Residue replacements in a nanobody against a WYL domain-containing protein

The target is a bacterial WYL domain-containing protein: MSIADAIRTRKLLQFSYDGHPRTVEPHTYGIDGKGHQALRAYQVRGGSESGEYVGWKLFHVAEMRGTAILNQGFTGPRNGYKKGDKAFARIMAEL

The starting nanobody, numbered sequentially along its chain, is: EVQLLESGGGEVQPGGSLRLSCAASGFTFGTPVMSWYRQAPGKQREWVSVIYTDGFTFYAESVKGRFTISRDNAKNTLYLQMSSLRAEDTAVYYCTSVVRIGGLPGQSEEYWGQGTLVTVKP

This is the structural model for those sequences.
Amino acid sequence: MSIADAIRTRKLLQFSYDGHPRTVEPHTYGIDGKGHQALRAYQVRGGSESGEYVGWKLFHVAEMRGTAILNQGFTGPRNGYKKGDKAFARIMAEL
Amino acid sequence: EVQLLESGGGEVQPGGSLRLSCAASGFTFGTPVMSWYRQAPGKQREWVSVIYTDGFTFYAESVKGRFTISRDNAKNTLYLQMSSLRAEDTAVYYCTSVVRIGGLPGQSEEYWGQGTLVTVKP
């Protein structure tokens, strides 16, 4: 099961990023304007270097470690979700 | 089934120390990543510390140098040694894990303990 599958089935992801655990609601997965795989997700718990532990984040997939697709799901897009997110040059999956 | 049970909470004076324990059972596939979270009254749940399967540890900035996470794999027990406690450390502390629970893709679960209360009194 992939990041794209987690988006399509609305499953939470848990992974390490910059040494902090992240539990997120994945919304958009694709390729950004510089050609890197990226994930737009709403972090619901975990850590962050900025100290903002809840809210929208853009993750570079190559920096995600130990990604687990959880059986726990989420119901729909968070406030602020933009279908066709312009940070992405190519969208491979979105809600 | 995975179960997590925290203990060791209580009342302590500022500058004091406590050691929290989290007894874990029911892990079937590999060593999990385990974490401590806390929730103060009226606040959102906050990540405190994590220990990865390879033993690397990380801490929230607010607790660095005061708290130490460790794990005894033979006893399936996670610990949080807290020292130099402050009033702002008052919270319910939760043990968590993400555990692979089956052999198939997408079979991971996030588990939470019931919490243990730490109160730092003036």

All structures and effects on binding here are computed, and none has been tested experimentally.

The first step combines Tyr52Gly in the nanobody's CDR2 with Glu110Thr in CDR3, and the predicted interaction suffers badly. In the starting design, Tyr52 hydrogen-bonds to target Ser16 and the Gly19 backbone, while Glu110 forms a salt bridge with target Arg45. Glycine has no side chain and threonine no charge, so either could be responsible. The variant cannot be placed reliably on the target, and the start remains the working design.

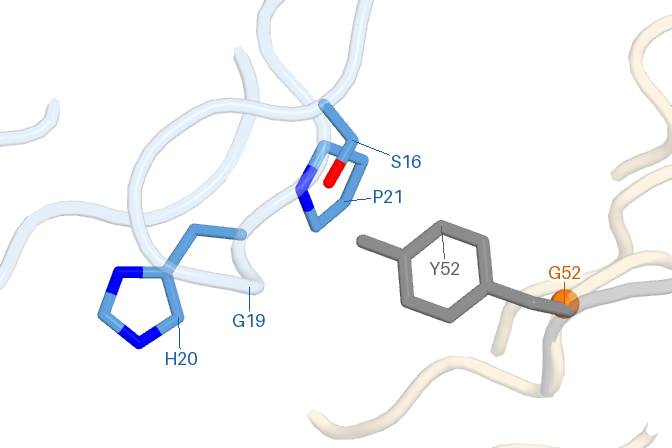
Tyr52Gly is laid onto the earlier pose near target Ser16 and Gly19, with the old side chain gray, the new residue orange and the target blue. Only one of the repeated predictions is pictured each time, with dashes for its possible hydrogen bonds; the discussion ignores those that don't recur across predictions.

Pro105Leu with Ser108Asn, both in CDR3, likely disfavors complex formation strongly. Pro105 rests against target Met1, and Ser108 makes a backbone-to-backbone hydrogen bond with target Asn71. Removing a rigid proline may unsettle the loop, but no dependable model of the complex emerges to show this. The pair is dropped.

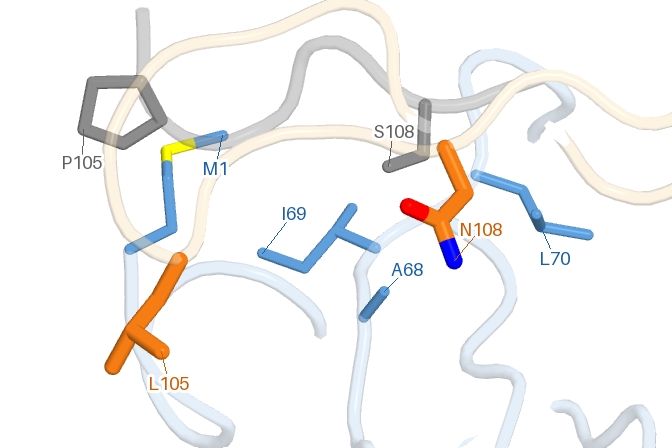
Pro105Leu and Ser108Asn are shown with target Met1, Ala68 and Ile69.

My read on Tyr52Phe is probably a large loss in affinity. The ring stays and only the hydroxyl goes, yet no convincing binding arrangement remains. This suggests that the hydroxyl's hydrogen bonding, around target Ser16, matters. Tyrosine stays.

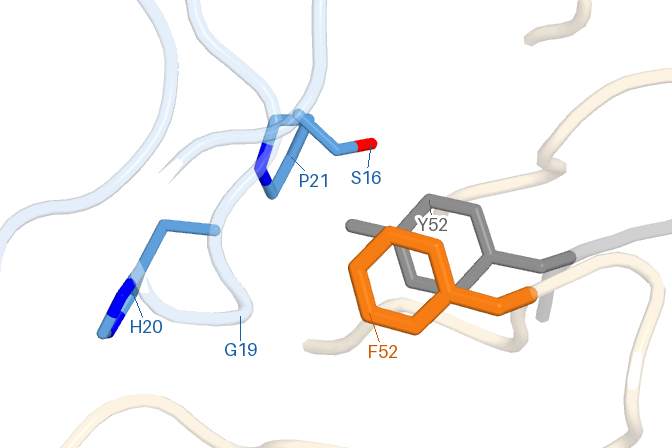
Tyr52Phe is shown near target Ser16 and Gly19.

With Phe58Asn in CDR2, the modeled interaction benefits. Phenylalanine only leans against target Gly19, whereas asparagine hydrogen-bonds to its backbone. A glycine leaves the backbone of a loop accessible, which plausibly suits a small amide. Asn58 joins the working design.

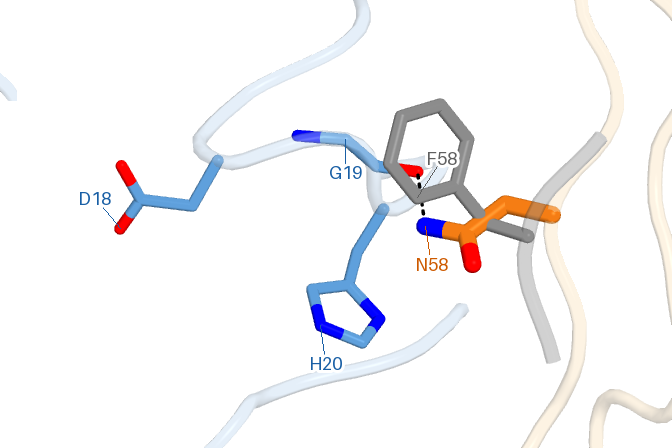
Phe58Asn is shown beside target Asp18, Gly19 and His20.

Asn58Val with Ser108Asn likely disfavors complex formation. Valine still touches target Gly19, but its side chain cannot hydrogen-bond. Asn108 reaches target Ala68 and stays bonded to Ile69 and Asn71, although the Ile69 bond no longer joins backbone to backbone. Either change could carry the cost, and neither is kept.

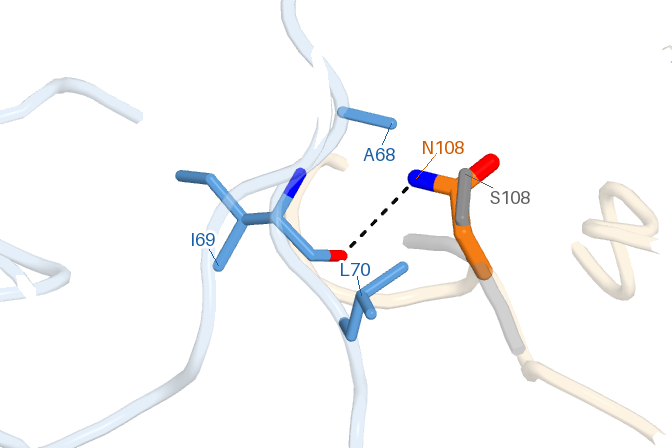
Ser108Asn is shown with target Ala68, Ile69 and Leu70.

Phe56Ala in CDR2 probably makes no real difference to affinity. The ring only grazes target Gly19, and alanine makes no lasting contact, so there seems little to lose. The working design is unchanged.

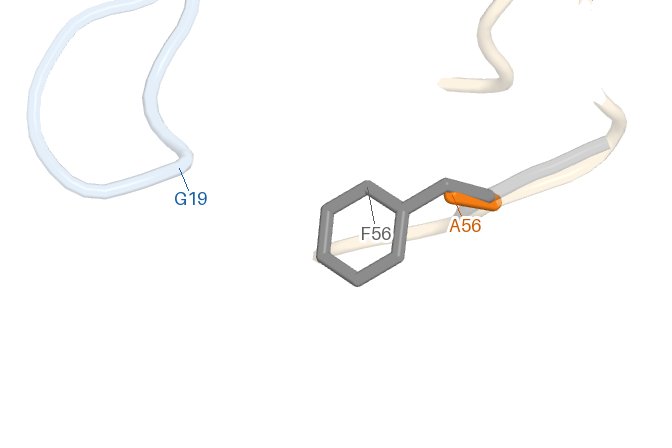
Phe56Ala is shown near target Gly19.

When Gln107Tyr and Ser108Ala enter CDR3, the predicted interaction benefits. Glutamine hardly reaches target Ile69, whereas the tyrosine ring settles against this hydrophobic residue. Ala108 keeps the backbone bond to Ile69, though not to target Asn71. Binder Gly106 and Arg100 gain bonds to the backbones of target Ile69 and Gly66, respectively, while binder Glu109 and Glu110 lose theirs to target Asn71 and Gln14. A closer fit around Ile69 may outweigh those losses. Both replacements are carried forward.

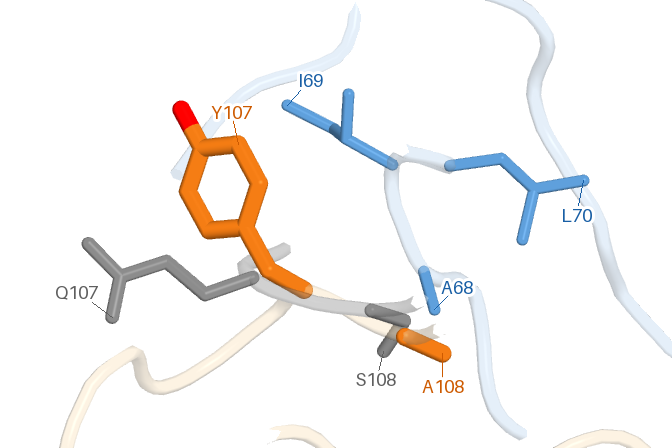
Gln107Tyr and Ser108Ala are shown along target Ala68, Ile69 and Leu70.

Thr53Ser in CDR2 with Leu104Ile in CDR3 likely leaves complex formation unaffected. Both changes are conservative, and neither position holds a contact with the target before or after. They are not adopted.

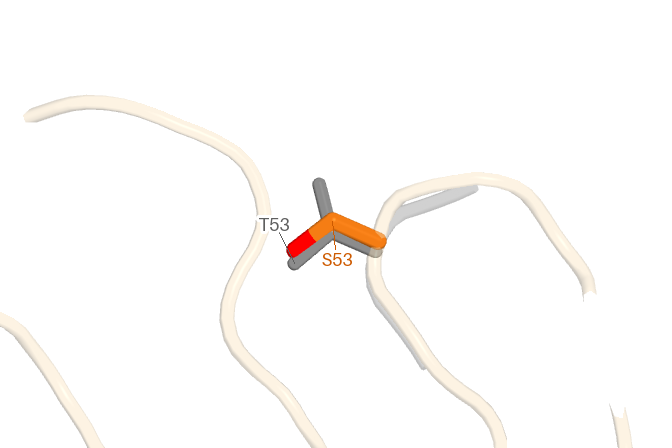
Thr53Ser is shown with no target residue close enough to draw.

For Gly106Asp in CDR3, I expect no real change in affinity. The backbone bond to target Ile69 survives, aspartate meets target Ser2, and binder Arg100 touches target Ala68. These added contacts bring no evident advantage, and glycine stays.

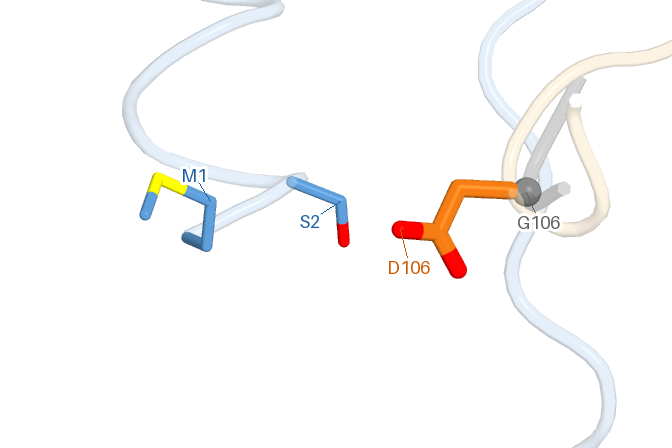
Gly106Asp is shown beside target Met1 and Ser2.

With Phe29Ser and Pro32Met in CDR1, the computed interaction improves. Neither original residue engages the target steadily, nor does Ser29, but the long, flexible Met32 reaches target Ala68. Elsewhere, binder Glu109 regains its bond to target Asn71 and binder Phe56 settles against target Gly19, while binder Tyr52 and Arg100 let go of target Gly19 and Gly66, respectively. The nonpolar methionine contact is a plausible contributor, though it is not tested alone. Both replacements are kept.

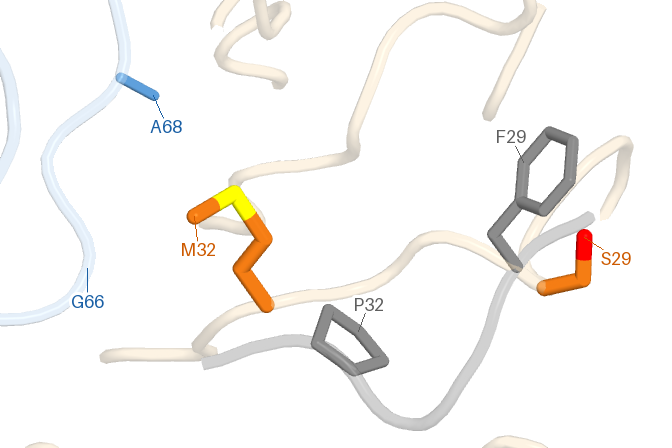
Phe29Ser and Pro32Met are shown with target Gly66 and Ala68.

Ser35Thr in CDR1 with Phe56Ser in CDR2 likely favors complex formation. Threonine, like serine, only brushes target Pro21, and Ser56 gives up the ring's contact with target Gly19. The contacts do not explain the gain. Both enter the working design.

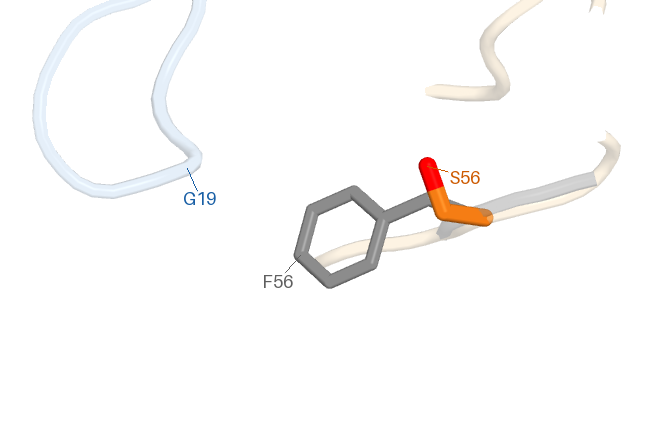
Phe56Ser is shown near target Gly19.

My read on Met32Gln with Asn58Asp is a probable loss in affinity. The polar glutamine loses the contact with target Ala68. Aspartate, which lacks asparagine's hydrogen-bond donor, bonds to target His20 instead of the Gly19 backbone. Binder Glu46 also leaves target Tyr53. Binder Tyr52 regains its Gly19 bond and binder Val98 meets target Leu70, apparently without compensating. The pair is set aside.

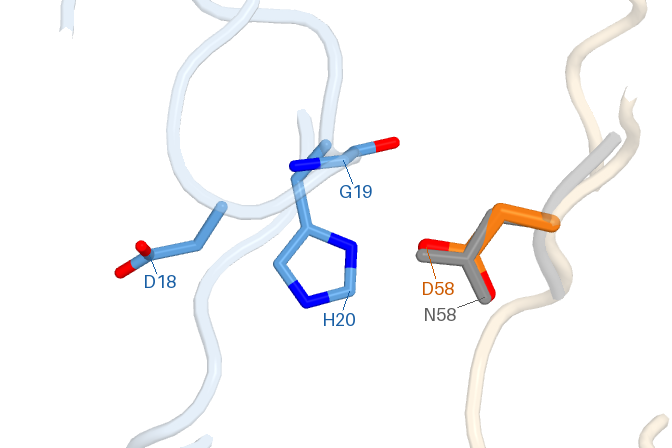
Asn58Asp is shown beside target Asp18, Gly19 and His20.

With Tyr52Pro and Gly106Ser, the modeled interaction suffers. Proline loses tyrosine's hold on target Ser16, and Ser106 skims target Met1 without the backbone bond to Ile69. Binder Pro105 gains contact with Met1, but framework Tyr37 loses its bond to the target Gly46 backbone. This fits the earlier losses on replacing Tyr52, although Ser106 may contribute. Neither is retained.

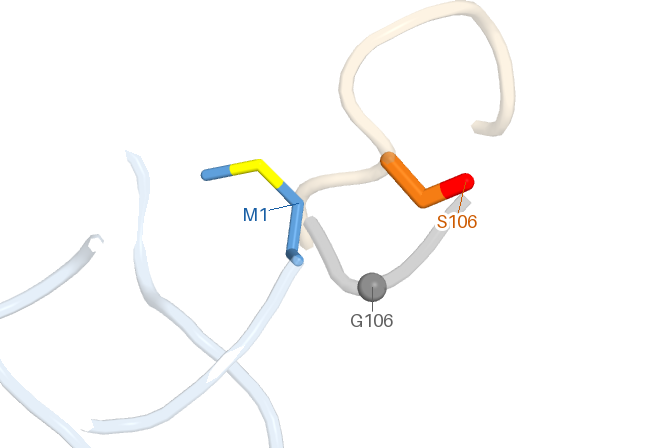
Gly106Ser is shown near target Met1, with the old binder laid onto the new pose.

Glu110Trp likely weighs heavily against complex formation. Glutamate pairs with the positive charge of target Arg45 and lies against Leu70. Tryptophan is bulky and neutral, and the variant has no trustworthy placement. Loss of the salt bridge would fit both this result and the earlier pair containing Glu110Thr. Glutamate stays.

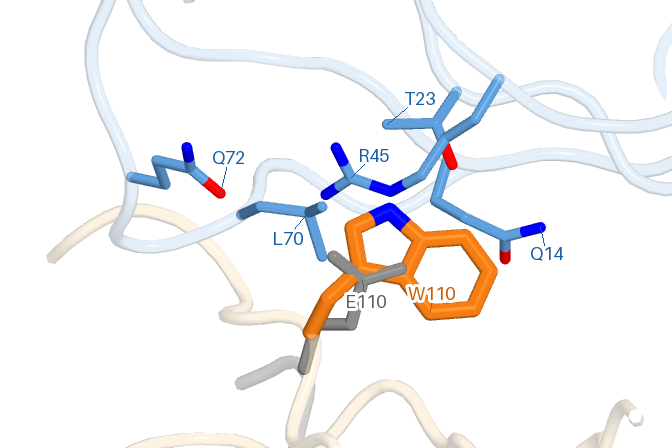
Glu110Trp is laid onto the earlier pose near target Gln14, Arg45 and Leu70.

Val33Tyr with Thr35Tyr, both in CDR1, probably brings a large loss in affinity. The original residues make only glancing contact with target Gln14 and Pro21. Tyr33 now presses against Gln14 and bonds to the target backbone at Arg65 and Gly66, while Tyr35 bonds to Gln14 and meets Pro21. These contacts do not account for the loss, though the large rings may crowd the interface. The pair is dropped.

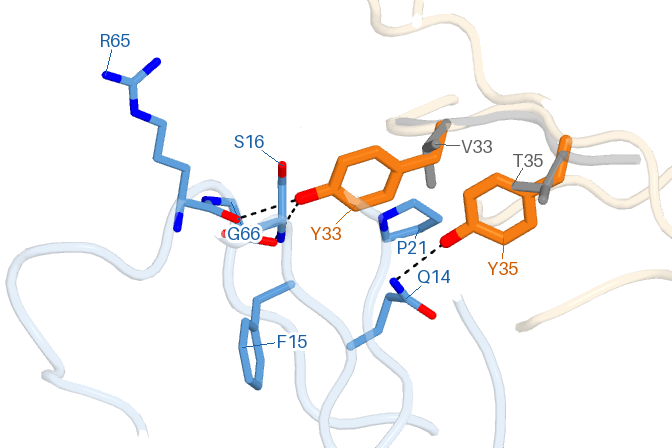
Val33Tyr and Thr35Tyr are shown with target Gln14, Pro21, Arg65 and Gly66.

With Val50Tyr in CDR2, the predicted interaction suffers. Tyrosine keeps valine's contact with target Pro21 and adds hydrogen bonds to Ser16 and the Gly19 backbone, so the contacts alone offer no explanation. It may compete with binder Tyr52 and Asn58, which already use those partners. Valine stays.

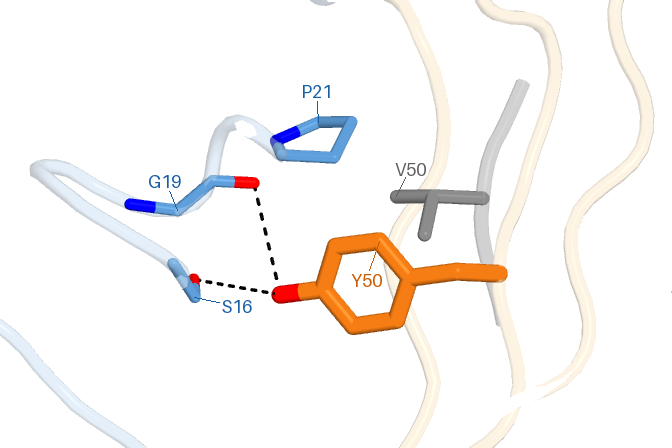
Val50Tyr is shown with target Ser16, Gly19 and Pro21.

The best design overall carries Phe29Ser, Pro32Met, Ser35Thr, Phe56Ser, Phe58Asn, Gln107Tyr and Ser108Ala, and is predicted to bind far better than the start. Its sequence is: EVQLLESGGGEVQPGGSLRLSCAASGFTSGTMVMTWYRQAPGKQREWVSVIYTDGSTNYAESVKGRFTISRDNAKNTLYLQMSSLRAEDTAVYYCTSVVRIGGLPGYAEEYWGQGTLVTVKP

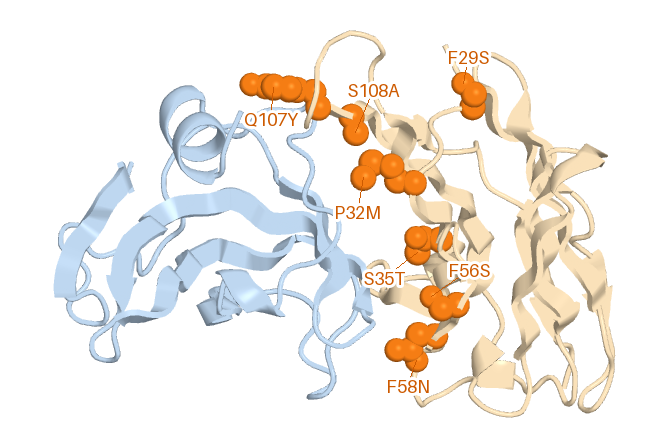
The final complex shows the target in pale blue and the binder in pale orange, with side chains that differ from the start as orange spheres.

Against this target, the predictions favor specific polar partners: Tyr52 with its hydroxyl for target Ser16, Asn58 with its amide for the target Gly19 backbone, and the negatively charged Glu110 for target Arg45. They also favor a CDR3 whose backbone, at the small residues Gly106 and Ala108, pairs with the target loop at Ile69 and Asn71. Nonpolar surface appears welcome nearby, with Tyr107 against target Met1 and Ile69 and Met32 against target Ala68, although each arrives with a second replacement.

The binder's framework supplies further aromatic contacts that no step tests directly: Tyr37 and Trp112 on target Arg45, and Trp47 across target His20, Pro21, Gly46 and Gly47. Binder position 56 needs no ring. The predictions argue against removing the hydroxyl at binder position 52 or the charge at 110, and against putting tyrosine at 50, or at 33 and 35 together, where compact side chains fare better despite making less contact.